The target is a YdhG-like domain-containing protein from Vibrio: MQYDLDVRSDHKTLFLLIRRILIEDFKLLETRKQRITSYSTPNGGVCHMRTTKSGVDIGFLKGIHMIDTYNKLTGTGKVMRVLSIKDAELKIIIHYLSQAIKISTTTR

The starting binder is an antibody Fv with a heavy chain (HC) and a light chain (LC): VH: QVQLVQSGAEVKKPGASVKVSCKASGYGATDSYIHWVRQAPGQGLEWMGRIILVLDITKYAPRLQDRVTMTRDTSTSTVYMELSSLRSEDTAVYYCARDDVYTDTYMAYWGQGTTVTVSS VL: DVVMTQSPLSLPVTLGQPASISCKSSQSLLDRNGETTLNWFQQRPGQSPRRLIYEVSNRASGVPDRFSGSGSGTDFTLKISRVEAEDVGVYYCMQALGGLPTFGQGTRLEIK

Backbone model:
């Protein structure tokens, strides 16, 4: 499981901090898959997360609908956008997470 | 090396407020969840809430949420617990307890406790 | 709220003998991820609590191997294989399902 790699990564503490926020503060349901860990509401998927060599990546499944206020989202796919995090810029992280959750609760 | 040092004992009257501090040091001090747990004389442990130094969010026990406020000062690695509208039932030892950031596990480290006495 | 019920509440033990403390939860503590946050704490007379066991069965750093935890679902046990004088105190279990910790009422271990 990718989660087993994430909890042994050099970026483990950042990964686990964001994970605790997603689960305990945003009340998302965690699903551990072989290549990624996903976070969802009963209405569907919100984001997925993994460590990389340089930090933590959060993929927003409906990212095309998000406002990229800080110009930090990347990706060329139809709907998904990625936030790549190297340090705990938590105001920025919470800004994007709050949007993603709002989009998930207001769309089908 | 991980250390939690709390402020000294307090004596208060009913209806007052008390603010207890907890200074965290050692690895992970700024990105740690810090919980407040109290223990009335001869009684068990009661979780009051938690705060994380690096995030602007808190979570409180539902029973206390109307009276408890937790704040932080990141420049001094200090968290505060303020309990308002004190009653004699709030007489307790108040502990801060910090999670282990490496394992993401609950309440690995505990402060020395702060005695708060509410006398009528 | 998840209610944690310990038994016995008072546990007199002869030095060198085993001790066993039960902790039962009002609902399963197995979360969606197959994880169980069930911790055990020791509070010696006049001291702050100290974590003994985290996540059911993992000993915290510096905890002697005579302490062990086990269980699943709603039923959990702390065992001390050979009680020593320094083990006198109150033992608490704690769960944290949904990020809302609750403690058992405590078990007072005494040497008889």
């Amino acid at each position: 499981m990718q989660y087993d790699l994430d909890v042994r990564s050099d970026h483990k503490t950042l990964f686990l901090l964001i994970r605790r926020i997603l689960i305990e503060d945003f009340k998302l349901l965690e699903t551990r898959k072989q290549r990624i860990t996903s976070y969802s509401t009963p209405n569907g998927g919100v984001c997925h997360m993994r460590t990389t060599k340089s930090g933590v990546d959060i993929g927003f499944l409906k990212g095309i609908h998000m406002i990229d206020t800080y110009n930090k989202l990347t990706g060329t796919g139809k709907v998904m956008r990625v936030l790549s995090i190297k340090d705990a810029e938590l105001k920025i992280i919470i800004h994007y997470l709050s949007q993603a959750i709002k989009i998930s609760t207001t769309t089908r | 090396q991980v250390q939690l040092v709390q402020s000294g004992a307090e004596v208060k009257k009913p209806g007052a407020s008390v603010k207890v501090s907890c200074k965290a040091s050692g690895y992970g001090a700024t990105d740690s969840y810090i919980h407040w747990v109290r223990q009335a004389p001869g009684q068990g442990l009661e979780w009051m809430g938690r705060i994380i130094l690096v995030l602007d969010i808190t979570k409180y026990a539902p029973r206390l949420q109307d009276r408890v406020t937790m704040t932080r000062d990141t420049s001094t690695s200090t968290v505060y617990m303020e309990l308002s509208s004190l009653r004699s039932e709030d007489t307790a030892v108040y502990y801060c307890a910090r999670d282990d950031v490496y394992t993401d596990t609950y309440m690995a480290y505990w402060g020395q406790g702060t005695t708060v006495t509410v006398s009528s | 709220d998840v209610v944690m019920t310990q038994s016995p509440l008072s546990l007199p033990v002869t030095l060198g003998q085993p001790a066993s403390i039960s902790c039962k939860s009002s609902q399963s503590l197995l979360d969606r991820n197959g994880e169980t946050t069930l911790n055990w704490f020791q509070q010696r007379p006049g001291q702050s609590p100290r974590r003994l066991i985290y996540e059911v069965s993992n000993r915290a750093s510096g905890v002697p191997d005579r302490f062990s935890g086990s269980g699943s679902g709603t039923d959990f046990t702390l065992k001390i294989s050979r009680v020593e004088a320094e083990d006198v105190g109150v033992y608490y279990c704690m769960q944290a399902l949904g990020g809302l910790p609750t403690f058992g009422q405590g078990t007072r271990l005494e040497i008889k």

Numbering runs sequentially along each chain, not by an antibody scheme. The site is mostly helical, with a charged stretch formed by the target's Arg19, Arg20, Glu24 and Asp25 and a hydrophobic patch formed by Leu16, Leu17, Ile21, Leu90 and Ile94. The HC loops cover most of this surface, while the LC reaches Arg19 and the target's strand residues Leu29, Glu30 and Arg32.

All structures and binding changes here are computed, not measured. Each step is compared with the parent sequence, meaning the best design so far.

The first step puts lysine in place of HC Arg50 and valine in place of LC Asn33. The arginine forms salt bridges with target Glu24 and Asp25, while the asparagine hydrogen-bonds to target Glu30 and rests against target Arg32. The prediction marks the pair as strongly affinity-reducing. The variant has no reliable modelled pose, so its contacts are unknown, and neither substitution can be blamed alone.

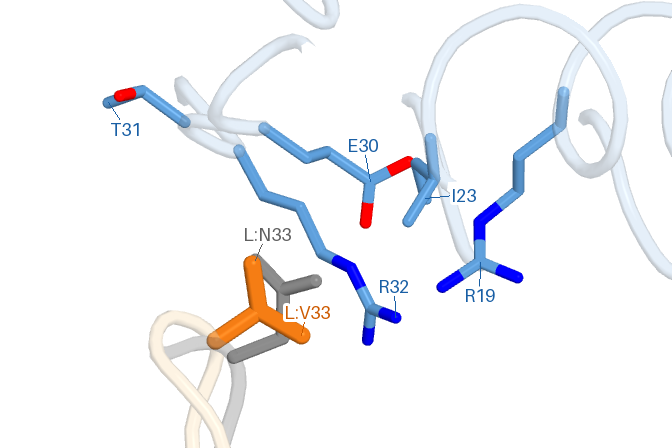
Valine (orange) in place of LC Asn33 (gray), overlaid on the parent's pose, with target Arg19, Ile23, Glu30, Thr31 and Arg32 (blue). Here and below, any dashes link polar atoms that lie close in one sampled model; the description keeps to bonds found in a majority of the models.

Next comes serine in place of HC Tyr33, which lies against target Arg20 and hydrogen-bonds to Asp25. The sequence containing serine is predicted to bind more loosely. Again the pose is uncertain, but serine is probably too short to supply either the ring's surface or its far-reaching hydroxyl.

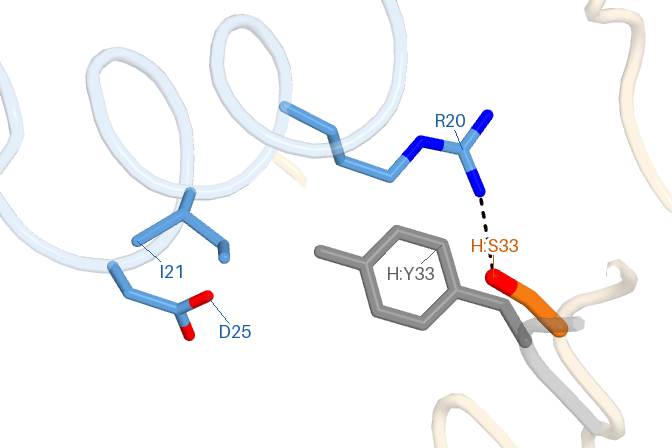
Serine in place of HC Tyr33, with target Arg20, Ile21 and Asp25.

Phenylalanine in place of HC Tyr102 removes the hydroxyl from a residue that makes a backbone hydrogen bond with target Lys12. The substitution is computed to be binding-neutral. The bond survives, as one would expect if the hydroxyl plays no part in it.

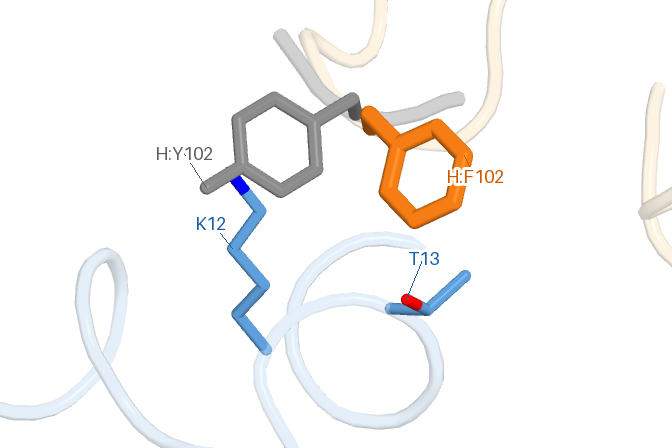
Phenylalanine in place of HC Tyr102, with target Lys12 and Thr13.

Tryptophan in place of HC Tyr102 brings a larger ring to the same spot beside target Lys12. This variant's predicted affinity seems about the same as that of the parent sequence. Contact with target Thr13 replaces the backbone bond, possibly an even trade, and the starting design remains the parent.

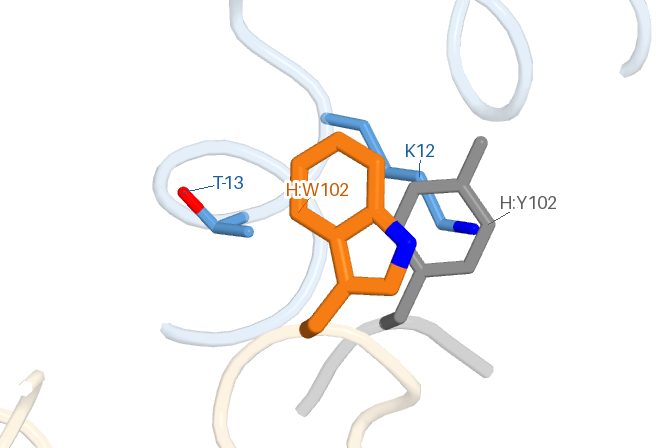
Tryptophan in place of HC Tyr102, with target Lys12 and Thr13.

The next step tries leucine in place of HC Ile57, which sits against target Asp25. The computed verdict is affinity-enhancing, and leucine is carried forward. It keeps the Asp25 contact and also reaches target Ile21. Moving the branch one carbon outward probably gives a better fit at the edge of the hydrophobic patch.

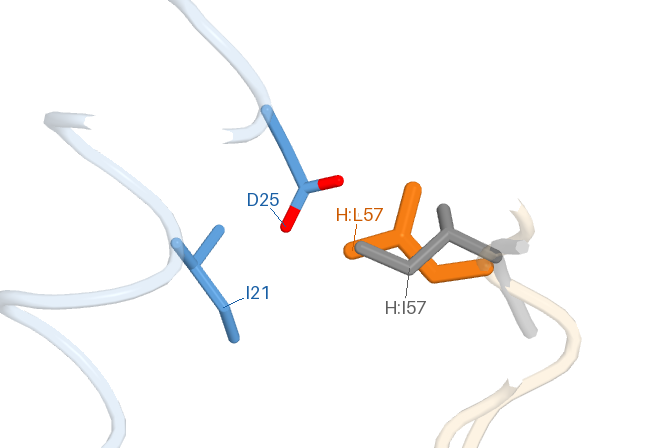
Leucine in place of HC Ile57, with target Ile21 and Asp25.

Glutamine in place of HC Asp104 changes a residue that touches target Leu16 and forms a salt bridge with Arg20. The sequence containing glutamine is predicted to bind much more tightly and becomes the parent. Glutamine lies along target Leu16, Leu17 and Arg20 and hydrogen-bonds to that arginine. Nearby, HC Ile52 takes over the target Ile21 contact from HC Leu57, and HC Tyr102 loses its backbone bond. A longer, neutral amide may suit this border between leucines and arginine because it stays polar but costs less to bury than a charge.

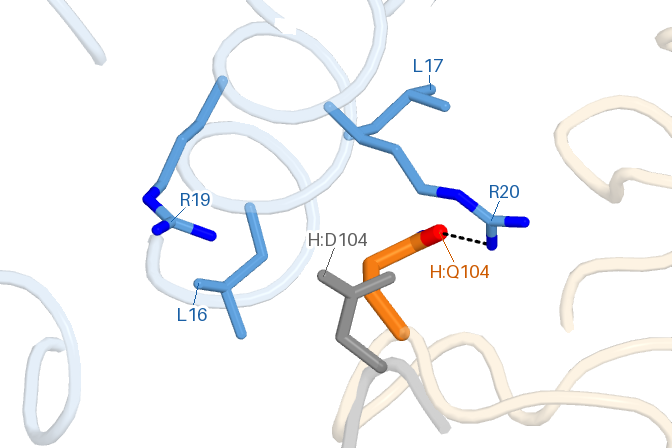
Glutamine in place of HC Asp104, with target Leu16, Leu17, Arg19 and Arg20.

Leucine in place of HC Arg50 puts a hydrocarbon where arginine pairs with target Glu24 and Asp25. This is a large predicted loss for binding. Leucine finds no lasting contact, and other interactions lapse, including those with target Leu17 and Ile21 from HC Asp31 and Ile52. HC Lys59 also loses its bond to the target's Glu24 backbone and sits near the like-charged target Lys27. The arginine's salt bridges probably help seat the surrounding loops.

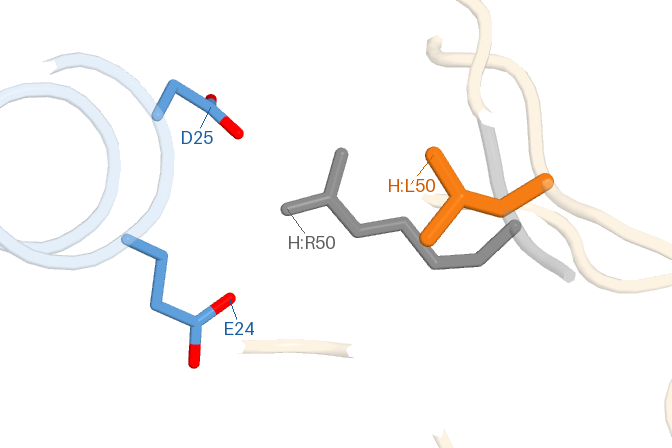
Leucine in place of HC Arg50, with target Glu24 and Asp25.

Another step puts lysine in place of HC Tyr106, which leans on target Arg20 and hydrogen-bonds to Glu24. The variant's modelled affinity appears lower than that of the parent sequence. Lysine forms a salt bridge with Glu24 but brings its positive charge close to Arg20. That repulsion and the missing ring likely outweigh the new pairing.

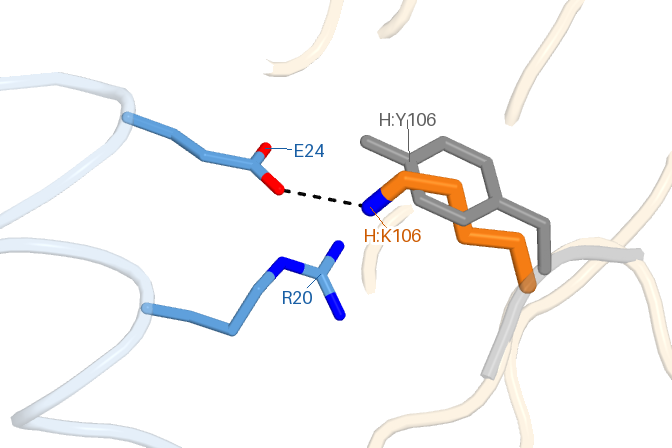
Lysine in place of HC Tyr106, with target Arg20 and Glu24.

Glutamate in place of HC Asp99 lengthens an acid that forms a salt bridge with target Arg20. The prediction labels it strongly affinity-reducing. The bridge persists, but HC Gln104 exchanges its hydrogen bond to Arg20 for one involving backbone, and HC Asp31 and Ile52 lose touch with target Leu17 and Ile21. The extra methylene may push the neighbouring residues out of position.

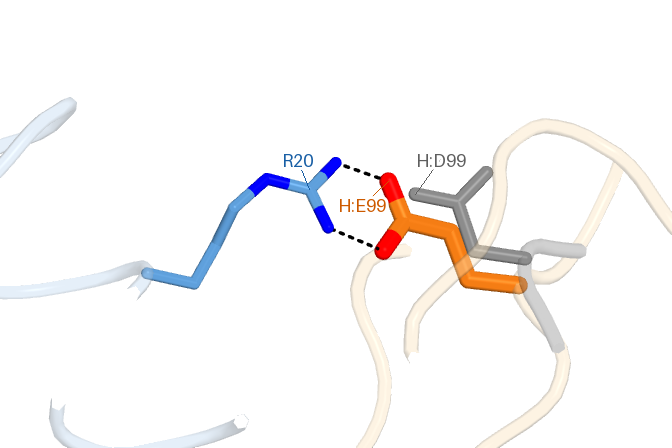
Glutamate in place of HC Asp99, with target Arg20.

Two substitutions now come together: threonine in place of HC Asp31, which contacts target Leu17, and glycine in place of HC Val54, which contacts target Leu90. The pair is a predicted gain for binding, and both join the parent sequence. Threonine stays against Leu17, while glycine only grazes Leu90. Removing a charge beside a leucine could help, as could a more flexible loop, but this step cannot separate the two.

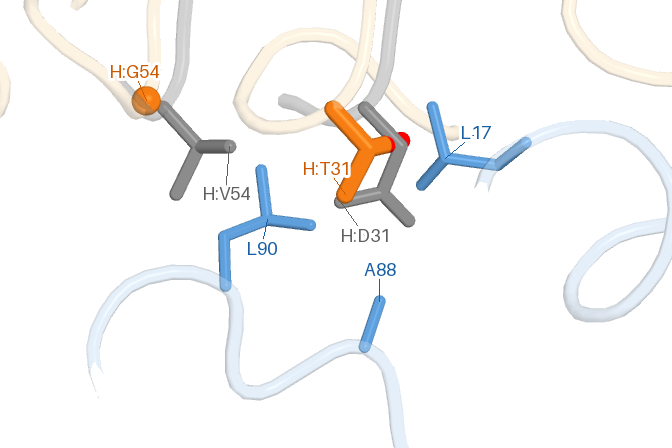
Threonine in place of HC Asp31 and glycine in place of HC Val54, with target Leu17, Ala88 and Leu90.

Leucine in place of HC Asp99 offers a similar shape without the charge that pairs with target Arg20. By the computation, this variant's affinity is far lower than the parent's. Leucine rests against Arg20, while HC Gln104 loses its packing against target Leu17 and Arg20. HC Val101 now meets Leu17 and HC Tyr106 hydrogen-bonds to Arg20, apparently without compensating. Taken with the glutamate result, this suggests that both charge and length matter here.

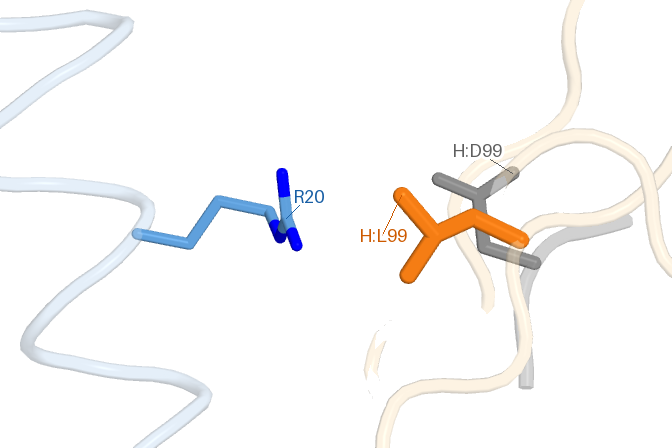
Leucine in place of HC Asp99, with target Arg20.

Phenylalanine in place of HC Tyr102 returns, now in a parent sequence where the tyrosine only brushes target Lys12, Thr13 and Leu16. The predicted effect is affinity-neutral. Phenylalanine skims the same residues, suggesting a peripheral position, and tyrosine stays.

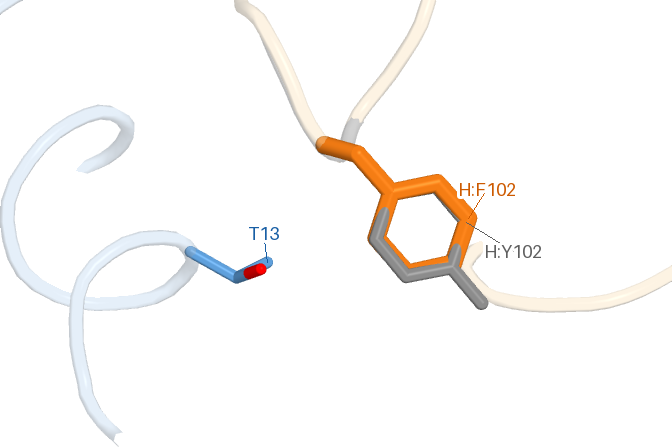
Phenylalanine in place of HC Tyr102, with target Thr13.

The following step sets histidine in place of HC Arg50, the salt-bridge partner of target Glu24 and Asp25. The sequence containing histidine is expected to bind far more loosely. Only a hydrogen bond to Asp25 remains at this position. Being shorter and mostly uncharged, histidine probably cannot satisfy the adjacent acids as arginine does.

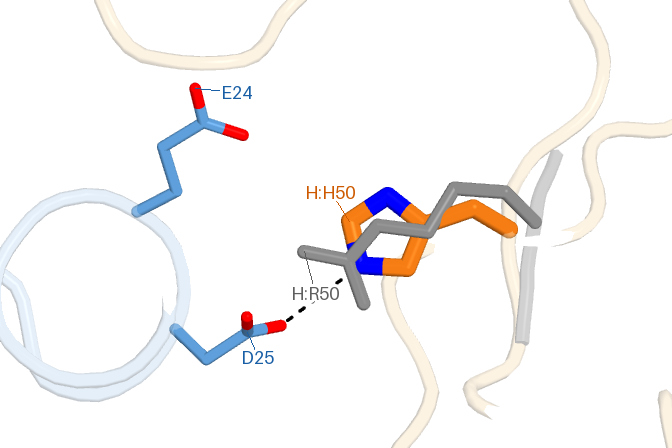
Histidine in place of HC Arg50, with target Glu24 and Asp25.

Aspartate in place of HC Thr103 adds a charge at a residue that scarcely reaches target Leu16. It is binding-neutral in the prediction and is not kept. Aspartate makes the same glancing contact and seems to find no charged partner.

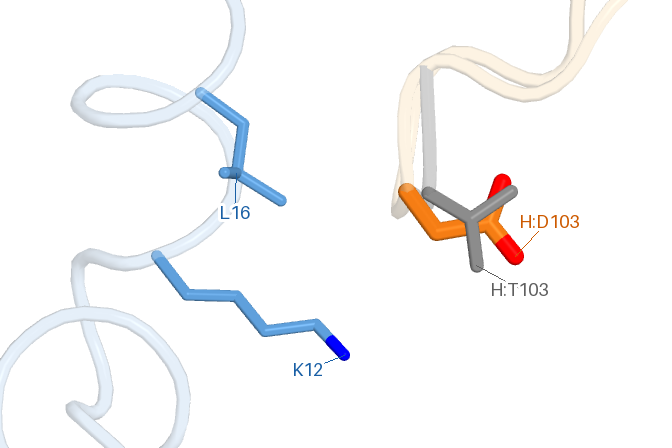
Aspartate in place of HC Thr103, with target Lys12 and Leu16.

Tryptophan in place of HC Thr103 adds bulk at that same light contact with target Leu16. Its computed affinity looks about level with that of the parent sequence, so threonine stays. The ring does reach target Lys12, but leaning on a flexible lysine at the rim may be worth little.

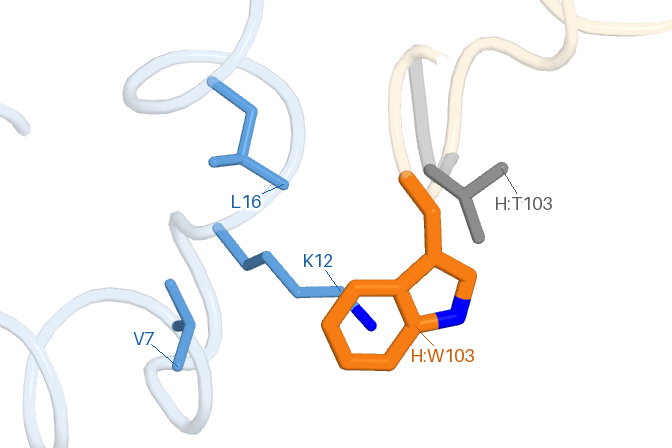
Tryptophan in place of HC Thr103, with target Val7, Lys12 and Leu16.

A paired step brings phenylalanine in place of HC Thr31, which touches target Leu17, and aspartate in place of LC Asn33, which hydrogen-bonds to target Glu30 and contacts target Arg32. The variant's predicted affinity is lower than the parent's. Phenylalanine spreads over target Leu17, Ala88 and Leu90, while aspartate forms a salt bridge with target Arg19 but sits close to Glu30. Repulsion between the acids is a plausible cause, though the bulky ring cannot be ruled out.

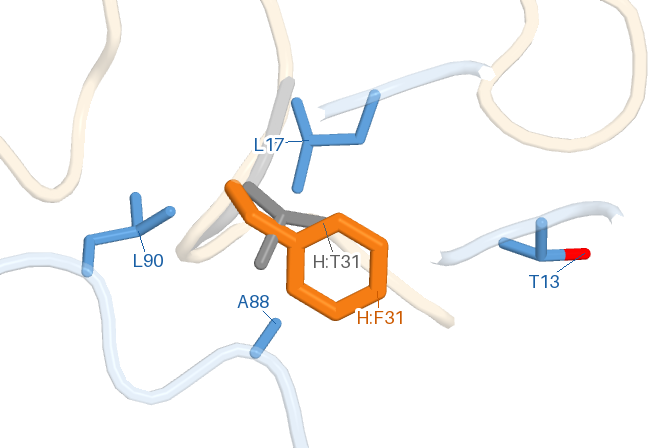
Phenylalanine in place of HC Thr31, with target Thr13, Leu17, Ala88 and Leu90.

Tryptophan in place of HC Tyr33 enlarges the residue that flanks target Arg20 and hydrogen-bonds to Asp25. The substitution is predicted to be affinity-reducing. Tryptophan contacts target Leu17, Arg20 and Ile21, but the Asp25 bond is gone and HC Arg50 ends up near the like-charged Arg20. Since serine also fared worse, this position seems to need tyrosine's combination of ring and well-placed hydroxyl.

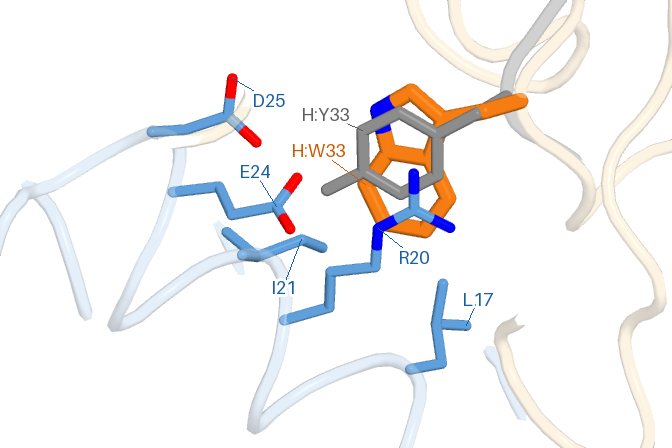
Tryptophan in place of HC Tyr33, with target Leu17, Arg20, Ile21, Glu24 and Asp25.

The next step combines aspartate in place of HC Tyr106, which contacts target Arg20 and hydrogen-bonds to Glu24, with tyrosine in place of LC Arg32, which lies on target Leu29. The sequence containing both is predicted to bind much more loosely and is set aside. Aspartate forms a salt bridge with Arg20 but gives up Glu24, while the new LC tyrosine keeps the Leu29 contact. HC Leu57 regains target Ile21, and HC Arg50 again sits near the positive Arg20. Losing the HC ring would fit the earlier lysine result, but the LC substitution may contribute too.

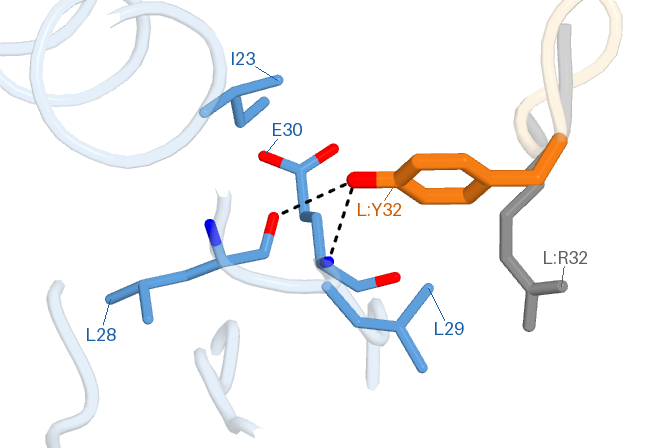
Tyrosine in place of LC Arg32, with target Ile23, Leu28, Leu29 and Glu30.

The best design of the series is predicted to bind far better than the start. Its substitutions are all in the HC: threonine in place of Asp31, glycine in place of Val54, leucine in place of Ile57 and glutamine in place of Asp104.

Its sequence is: VH: QVQLVQSGAEVKKPGASVKVSCKASGYGATTSYIHWVRQAPGQGLEWMGRIILGLDLTKYAPRLQDRVTMTRDTSTSTVYMELSSLRSEDTAVYYCARDDVYTQTYMAYWGQGTTVTVSS VL: DVVMTQSPLSLPVTLGQPASISCKSSQSLLDRNGETTLNWFQQRPGQSPRRLIYEVSNRASGVPDRFSGSGSGTDFTLKISRVEAEDVGVYYCMQALGGLPTFGQGTRLEIK

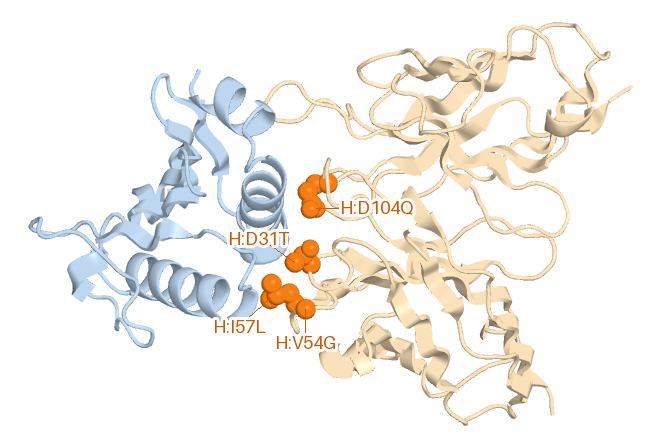
The whole final complex, with the target in pale blue, the binder in pale orange and side chains that differ from the start as orange spheres.

The predictions favor a binder fitted closely around target Arg20, Glu24 and Asp25. That means a long, positive HC Arg50 for the acids, a short, negative HC Asp99 for the arginine, and HC Tyr33 and Tyr106 to lie against the arginine while hydrogen-bonding to the acids. Toward the hydrophobic patch they favor neutral side chains, notably HC Gln104 and Leu57, with HC Thr31 and Gly54 supported only as a pair.

HC Ile52 and Leu55 cover more of that patch in the model, HC Lys59 bonds to the target's Glu24 backbone, and LC Arg32, Asn33 and Glu35 meet the strand side, though none of these is varied alone. HC positions 102 and 103 tolerate the substitutions tried but gain nothing from them. The predictions argue against resizing or neutralizing the central charged residues, replacing the central tyrosines, and adding a salt bridge that also brings like charges together.